Q: How can a binder grip a protein face where greasy patches and backbone polar groups lie among charges of both signs?

A: It has to cover the nonpolar surface while accounting for the polar groups it meets. That is the problem posed by the strands and loops at this site on the organic solvent tolerance-like N-terminal domain-containing protein from Halobacteriovoraceae. Every structure and outcome here is computed, not measured.

Q: The target sequence is: MKIQLSVLLILTSFLSFAHDEGHGPALKDESMNGGKVAAIISALDVKKGRKAEMLYKGELVHDSRDLSTKVYIYDTNMKAIDLSSFAGEMQAVQIERGKEKTFTLKKDKSGKFYQGARPKNKRVPFNIDIRVLNGDKALFGAFDGLD

The starting minibinder, 72 residues long, is: MEHVEGLELKANGDKVIKVVVNGREVASFTSSEPFSPEYLEEIGELAAYIAEEYLSAVKEGRPFPRKKFKLQ

A model of the two together, with the target as the first chain:
């Protein structure tokens, strides 16, 4: 008999609009591929906000014409790293005025970035949050203010 | 919320949540404090993503070692 479990499956996931908890430390780094740069932190540190340890840096590059989306992951000095231990798929969530649309990015054949097509947006700016595993580490990045 | 077939979240008290897919525990979250609502929301997002990664690994015949996450 499953007495206590049904309650958690209710998923009271009534989301607020402001998902600022996952941003990590502020960044001013110059982009490598013309995209938006963000801190990559542990997904379990989302509530620490600016106090979360930066584990990596990410860069999101998108083309509004064909909706192509690429995410690069670098070390904290913006140098390329080996992504072989990272999962093959990255979850992405596009956030537009509080509405969320989930899409998937797949690691490219070169193993150097993740790519896929994002949903069409109606307005700018919009945000994209990403989640990916590196072994036993669940990683999170927030790319805000995309246009 | 992602809709992942066979995904169940099972609580063991208010400090442990297990991610179960088709009867197999594929991950767990353990905390020294009761989970806050905001952490429960993040656990839900991670569980959906982890479940999809597990199912992908099964489909491709790849191993998926159980993941253990500890909140601090």
């Amino acid at each position: 008999m499953k007495i206590q479990l049904s309650v958690l499956l209710i998923l009271t996931s009534f989301l607020s609009f402001a998902h600022d908890e996952g941003h990590g430390p502020a960044l001013k780094d110059e982009s490598m591929n013309g995209g938006k740069v963000a801190a990559i932190i542990s997904a379990l540190d989302v509530k620490k906000g600016r106090k979360a340890e930066m584990l990596y840096k990410g860069e999101l590059v998108h083309d509004s014409r064909d909706l192509s989306t690429k995410v690069y992951i670098y070390d904290t000095n913006m140098k390329a790293i080996d992504l072989s231990s990272f999962a093959g798929e990255m979850q992405a969530v596009q956030i537009e005025r509080g509405k969320e649309k989930t899409f998937t990015l797949k690691k490219d054949k070169s193993g150097k970035f993740y790519q896929g097509a994002r949903p069409k947006n109606k307005r700018v700016p919009f945000n994209i949050d990403i989640r990916v595993l590196n072994g036993d580490k669940a990683l999170f990045g927030a790319f805000d203010g995309l246009d | 919320m992602e809709h992942v077939e066979g995904l169940e979240l099972k609580a063991n008290g208010d400090k442990v949540i297990k991610v179960v897919v088709n009867g197999r525990e594929v991950a767990s979250f353990t905390s020294s404090e009761p989970f806050s609502p905001e952490y429960l929301e993040e656990i839900g997002e991670l569980a959906a993503y982890i479940a999809e990664e597990y199912l992908s690994a099964v489909k491709e015949g790849r191993p998926f070692p159980r993941k253990k996450f500890k909140l601090q």

What does the binder replacement E53→L do to target engagement?

A: Engagement is predicted to be far stronger. E53, in the binder's first helix, lies against target E89, bringing like charges together. Leucine keeps that contact without the charge and also reaches target A87 and L133. The pose shifts, and binder K67 meets target L133 too. Trading repulsion for nonpolar packing likely explains the gain. This mutant becomes the working design.

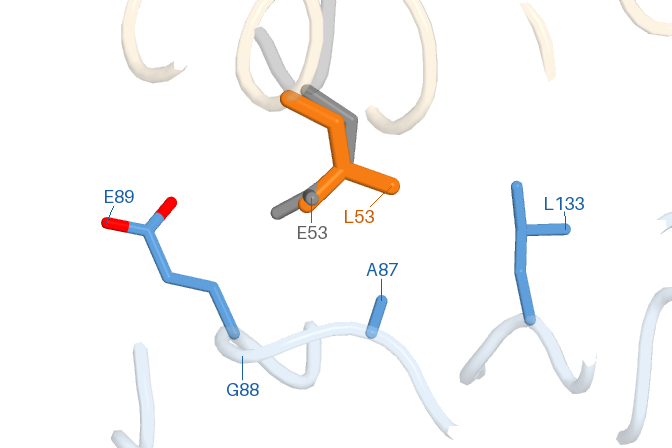
Binder E53→L with target A87, E89 and L133, showing the old side chain in gray, the new in orange and target residues in blue. The close-ups each come from a single predicted structure, whose polar contacts are dashed; the text counts only contacts that most of the models share.

Q: True or false: M1→R/Y49→I makes it a weaker binder.

A: True, it is predicted to be far weaker, with no reliable bound arrangement. Binder M1, in a loop, only grazes target T102. Y49, in the binder's helix, hydrogen-bonds to the backbone of target E89 and L133 and nestles against target E89 to Q91 and R131 to L133. Isoleucine lacks both ring and hydroxyl, making it the likelier cause, though this mutant cannot separate the replacements. Neither is kept.

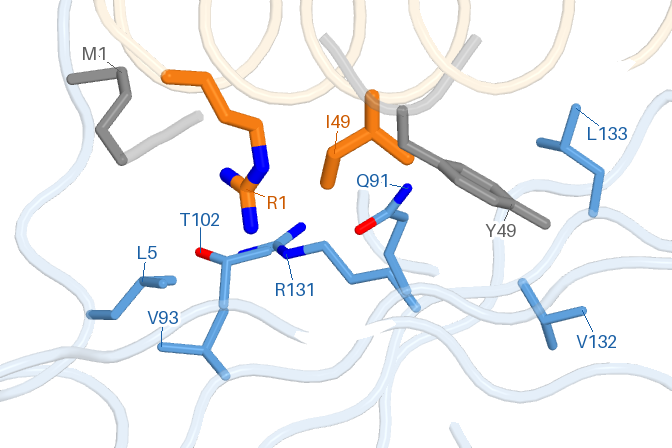
Binder M1→R/Y49→I with target Q91, T102, R131 and L133.

Q: Is binding worse or better with R66→H/F69→H?

A: Much worse, by prediction, so both are dropped. Binder loop position 66 only brushes target D136 either way. F69, on the binder's fourth strand, rests on target L133, D136 and A138. In a shifted pose, H69 hydrogen-bonds to the backbone of target D136 but leaves L133 and A138. A polar bond probably cannot repay that lost nonpolar cover, although R66→H may contribute.

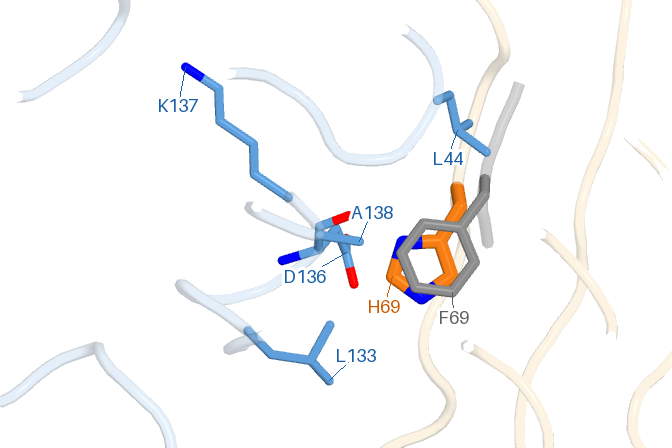
Binder F69→H with target L44, L133, D136 and A138.

Q: What consequence does E41→P have for engagement?

A: Probably none, according to the model. Neither residue at this binder helix position holds a lasting target contact. Proline tends to strain helices, and here the pose moves and binder Y39 loses its hydrogen bond to the backbone of target L44, apparently at little cost. The working design stands.

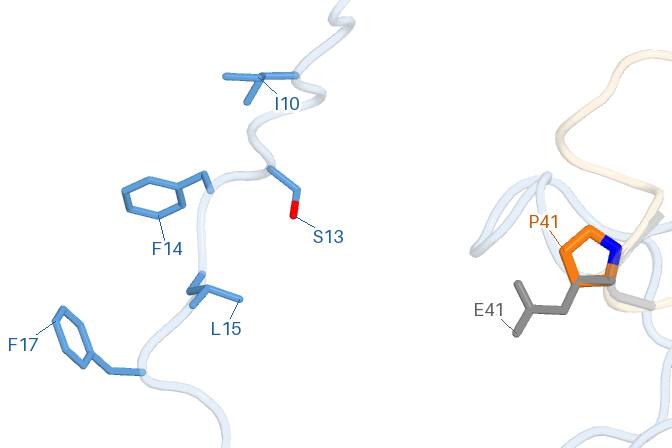
Binder E41→P with target I10, S13, F14 and F17.

Q: True or false: E41→V weakens binding.

A: False; predicted binding barely shifts. Valine finds no steady partner either. Binder E38 comes to rest against target K47 without evident benefit, and the replacement is left behind.

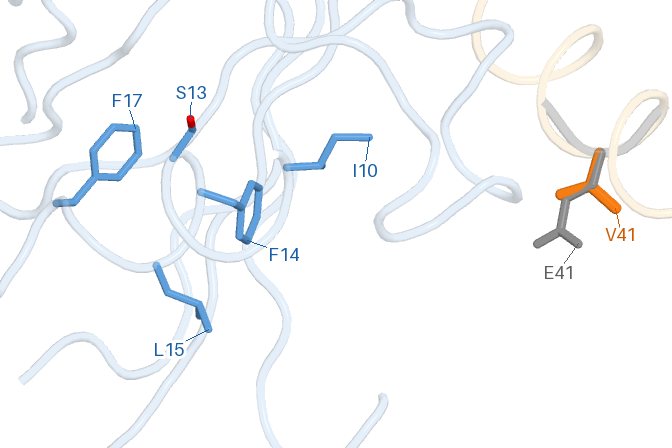
Binder E41→V with target S13, F14, L15 and F17.

Q: Is binding worse or better with G44→A?

A: Neither; it is computed to be about the same. Alanine generally suits a helix better than glycine, but neither engages the target consistently here. Binder E38 again picks up target K47, and the working design keeps its glycine.

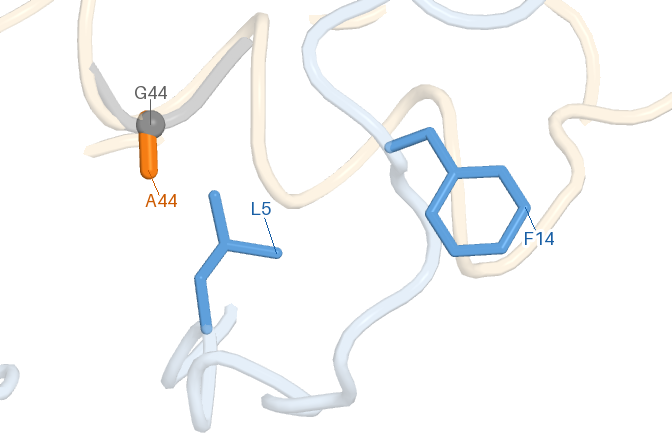
Binder G44→A with target L5 and F14.

Q: Predict the consequence of Y49→F for engagement.

A: Far weaker engagement is expected. The ring still lies on target Q91, R131, V132 and L133, but without the hydroxyl, the bonds to the backbone of target E89 and L133 vanish. The binder shifts and its Y39 lets go of target L44 and K47. New salt bridges, from binder E41 to target K47 and binder E45 to target R131, do not compensate. The hydroxyl appears to fix the helix in place, so tyrosine stays.

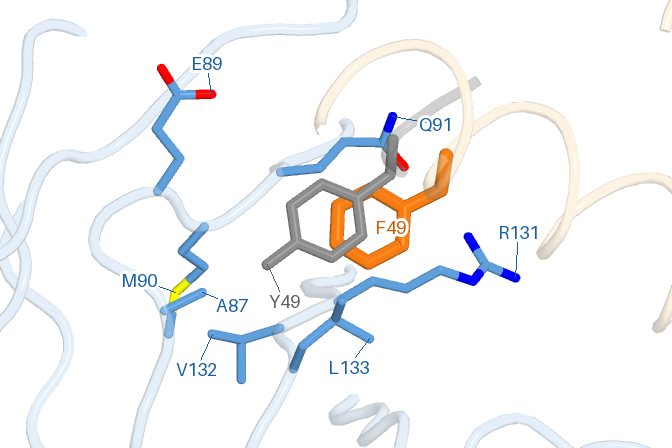
Binder Y49→F with target E89, Q91, R131 and L133.

Q: True or false: L53→R makes it a weaker binder.

A: True, much weaker in the prediction, and leucine is retained. Arginine might seem a natural partner for target E89, but no dependable pose emerges. Leucine also covers target A87 and L133, and since it outdoes both glutamate and arginine, this spot seems to prefer a nonpolar side chain to either charge.

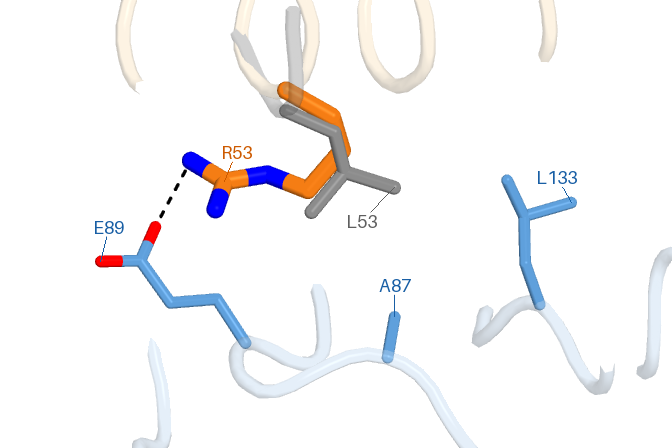
Binder L53→R with target A87, E89 and L133.

Q: Is binding worse or better with L9→Y?

A: Neither, as modelled. L9, on the binder's first strand, only skims target M1, and tyrosine makes no persistent contact. Binder F69 slips off target D136 with no apparent penalty. The replacement is not adopted.

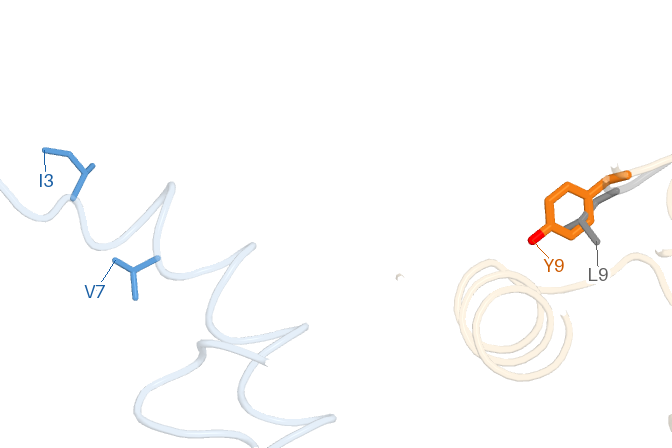
Binder L9→Y with target I3 and V7.

Q: What happens to engagement with E41→L?

A: No real change is predicted, and the working design is unaltered. Like proline and valine, leucine forms no stable target contact here, so extra nonpolar surface seems to have nothing to hold.

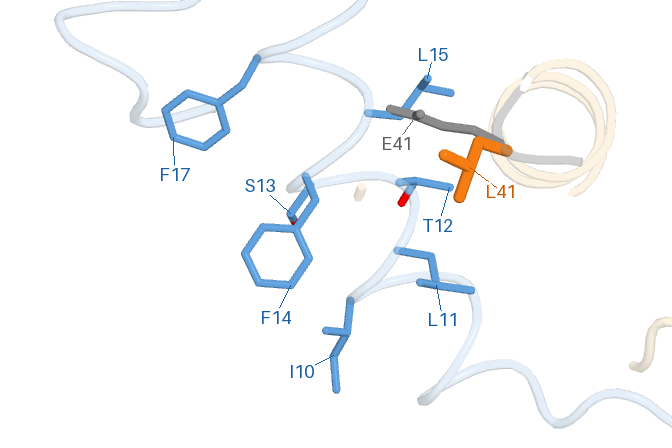
Binder E41→L with target I10, L11, F14 and L15.

Q: True or false: Y49→K weakens binding.

A: True; predicted binding falls sharply, and the mutant is set aside. It cannot be placed on the target with confidence. Lysine can donate hydrogen bonds, but its flexible chain presumably cannot stand in for a flat ring, and its charge would lie near target R131.

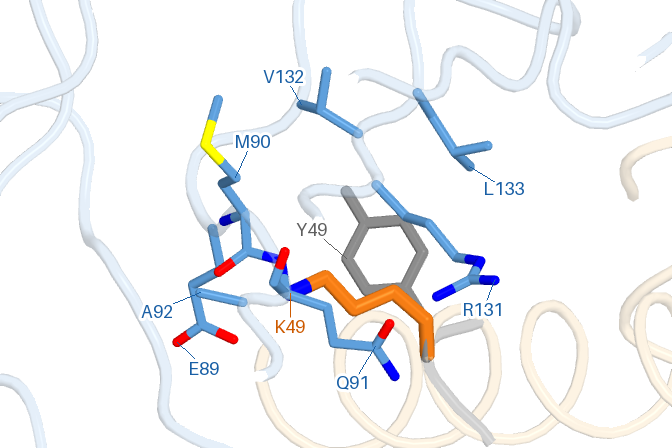
Binder Y49→K laid onto the earlier design's pose, with target E89, Q91, R131 and L133.

Q: Is binding worse or better with Y49→A/K68→R?

A: Far worse in the model, and neither is carried forward. Alanine touches only target Q91 and R131, losing the backbone hydrogen bonds. Binder position 68, on the fourth strand, hardly reaches target D136 either way. The pose slides: binder E41 pairs with target K47, binder E42 moves from target A43 to L44, and binder Y39 loses its bond to target L44 and its contact with K47. Given the other mutants at 49, the missing tyrosine is the probable cause.

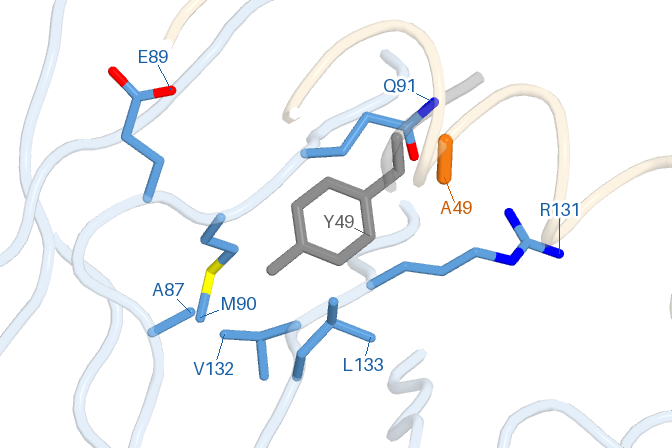
Binder Y49→A with target E89, Q91, R131 and L133.

Q: Predict the consequence of K68→E for engagement.

A: It is expected to stay about level, so lysine remains. Reversing a charge near target D136 might matter, but both side chains make only glancing contact. Target K47 exchanges binder Y39 for binder E38 as a packing partner.

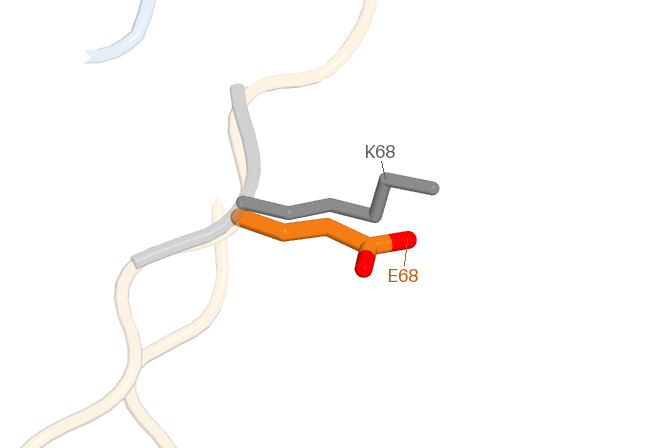
Binder K68→E, with no target residue close enough to be drawn.

Q: True or false: S36→W makes it a weaker binder.

A: False; computed binding hardly moves. This binder loop serine just brushes target K47, and tryptophan finds nowhere to settle. As the pose shifts, binder E38 meets target K47 while binder Y39 leaves target L44 and K47, suggesting that this tyrosine's contacts are dispensable. Serine stays.

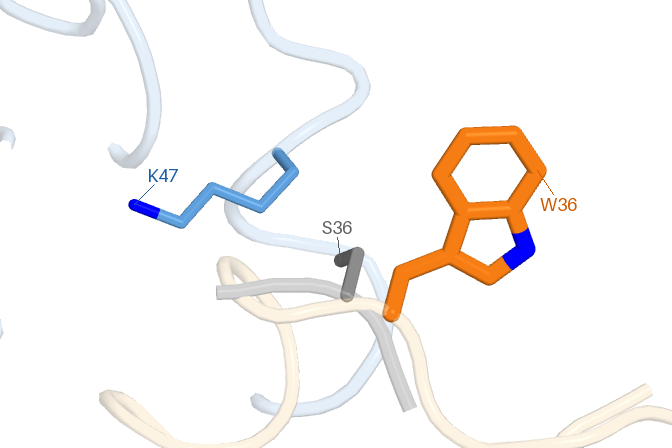
Binder S36→W with target K47.

Q: Is binding worse or better with E45→F?

A: Better, by prediction. Binder E45, in the helix, lies on target R131 but close to the like charge of target E100. Phenylalanine packs against target V93, E100 and R131, and its backbone hydrogen-bonds to target Q91. Less repulsion and broader packing plausibly account for the gain.

The pose adjusts too. Binder K67 forms a salt bridge with target D136, binder F69 trades target D136 for L44, binder L53 leaves target E89, and binder E41 now sits near the like-charged target E100. This mutant becomes the working design.

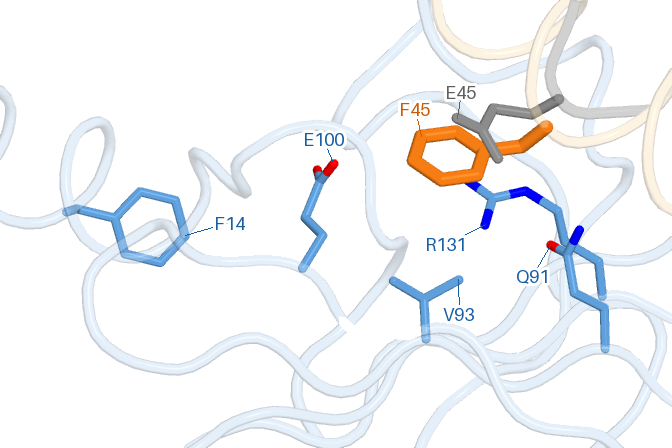
Binder E45→F with target Q91, V93, E100 and R131.

Q: What does Y39→D/E41→R do to engagement?

A: Stronger engagement is predicted, and both helix replacements are kept. Binder D39 gives up the tyrosine's contacts with target L44 but forms a salt bridge with target K47. Binder R41 turns the repulsion with target E100 into another salt bridge. Charge matching is the likely reason, though neither replacement can be credited alone. The uncharged replacements at 41 offer no such pairing, and they precede the shift that brings this position near target E100.

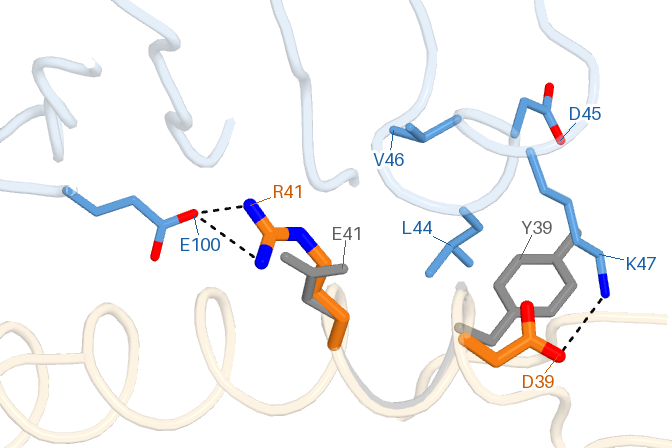
Binder Y39→D/E41→R with target L44, K47 and E100.

Q: Which design ranks highest overall?

A: The one carrying Y39→D/E41→R/E45→F/E53→L, which has a confidently modelled interface and is predicted to bind far better than the start. Its sequence is: MEHVEGLELKANGDKVIKVVVNGREVASFTSSEPFSPEDLREIGFLAAYIAELYLSAVKEGRPFPRKKFKLQ

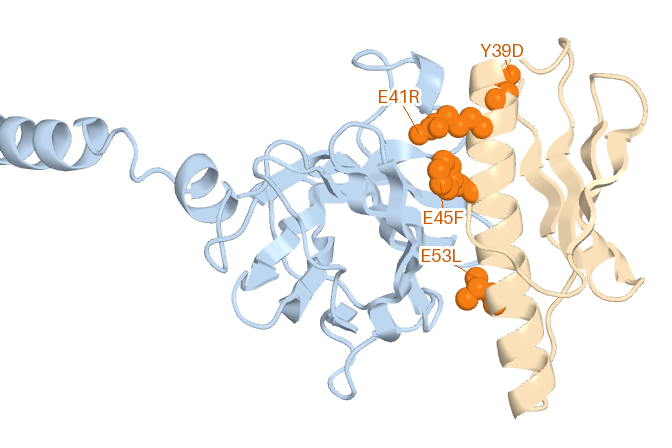
The whole final complex, with the target in pale blue, the binder in pale orange and side chains that differ from the start as orange spheres.

Q: What does this target want from a binder?

A: The predictions favor a helix anchored by tyrosine at binder position 49, its ring lying across the target's strands and its hydroxyl within reach of their backbone. Around it they favor nonpolar side chains: binder F45 on target V93 and R131, binder L46 on target A43 and A138, and binder L53 on target A87 and L133. Binder F69 extends this cover over target L44, L133 and A138. Binder F29 and L71 also meet target L44, though they, like binder L46, are never varied.

At the rim they favor opposite charges, with binder D39, R41, E42 and K67 facing target K47, E100, R131 and D136, respectively. They disfavor losing the binder's Y49, even just its hydroxyl, putting either charge at 53, leaving acids beside target E100, and probably making binder position 69 polar. Adding bulk where the binder has no steady contact brings no predicted gain.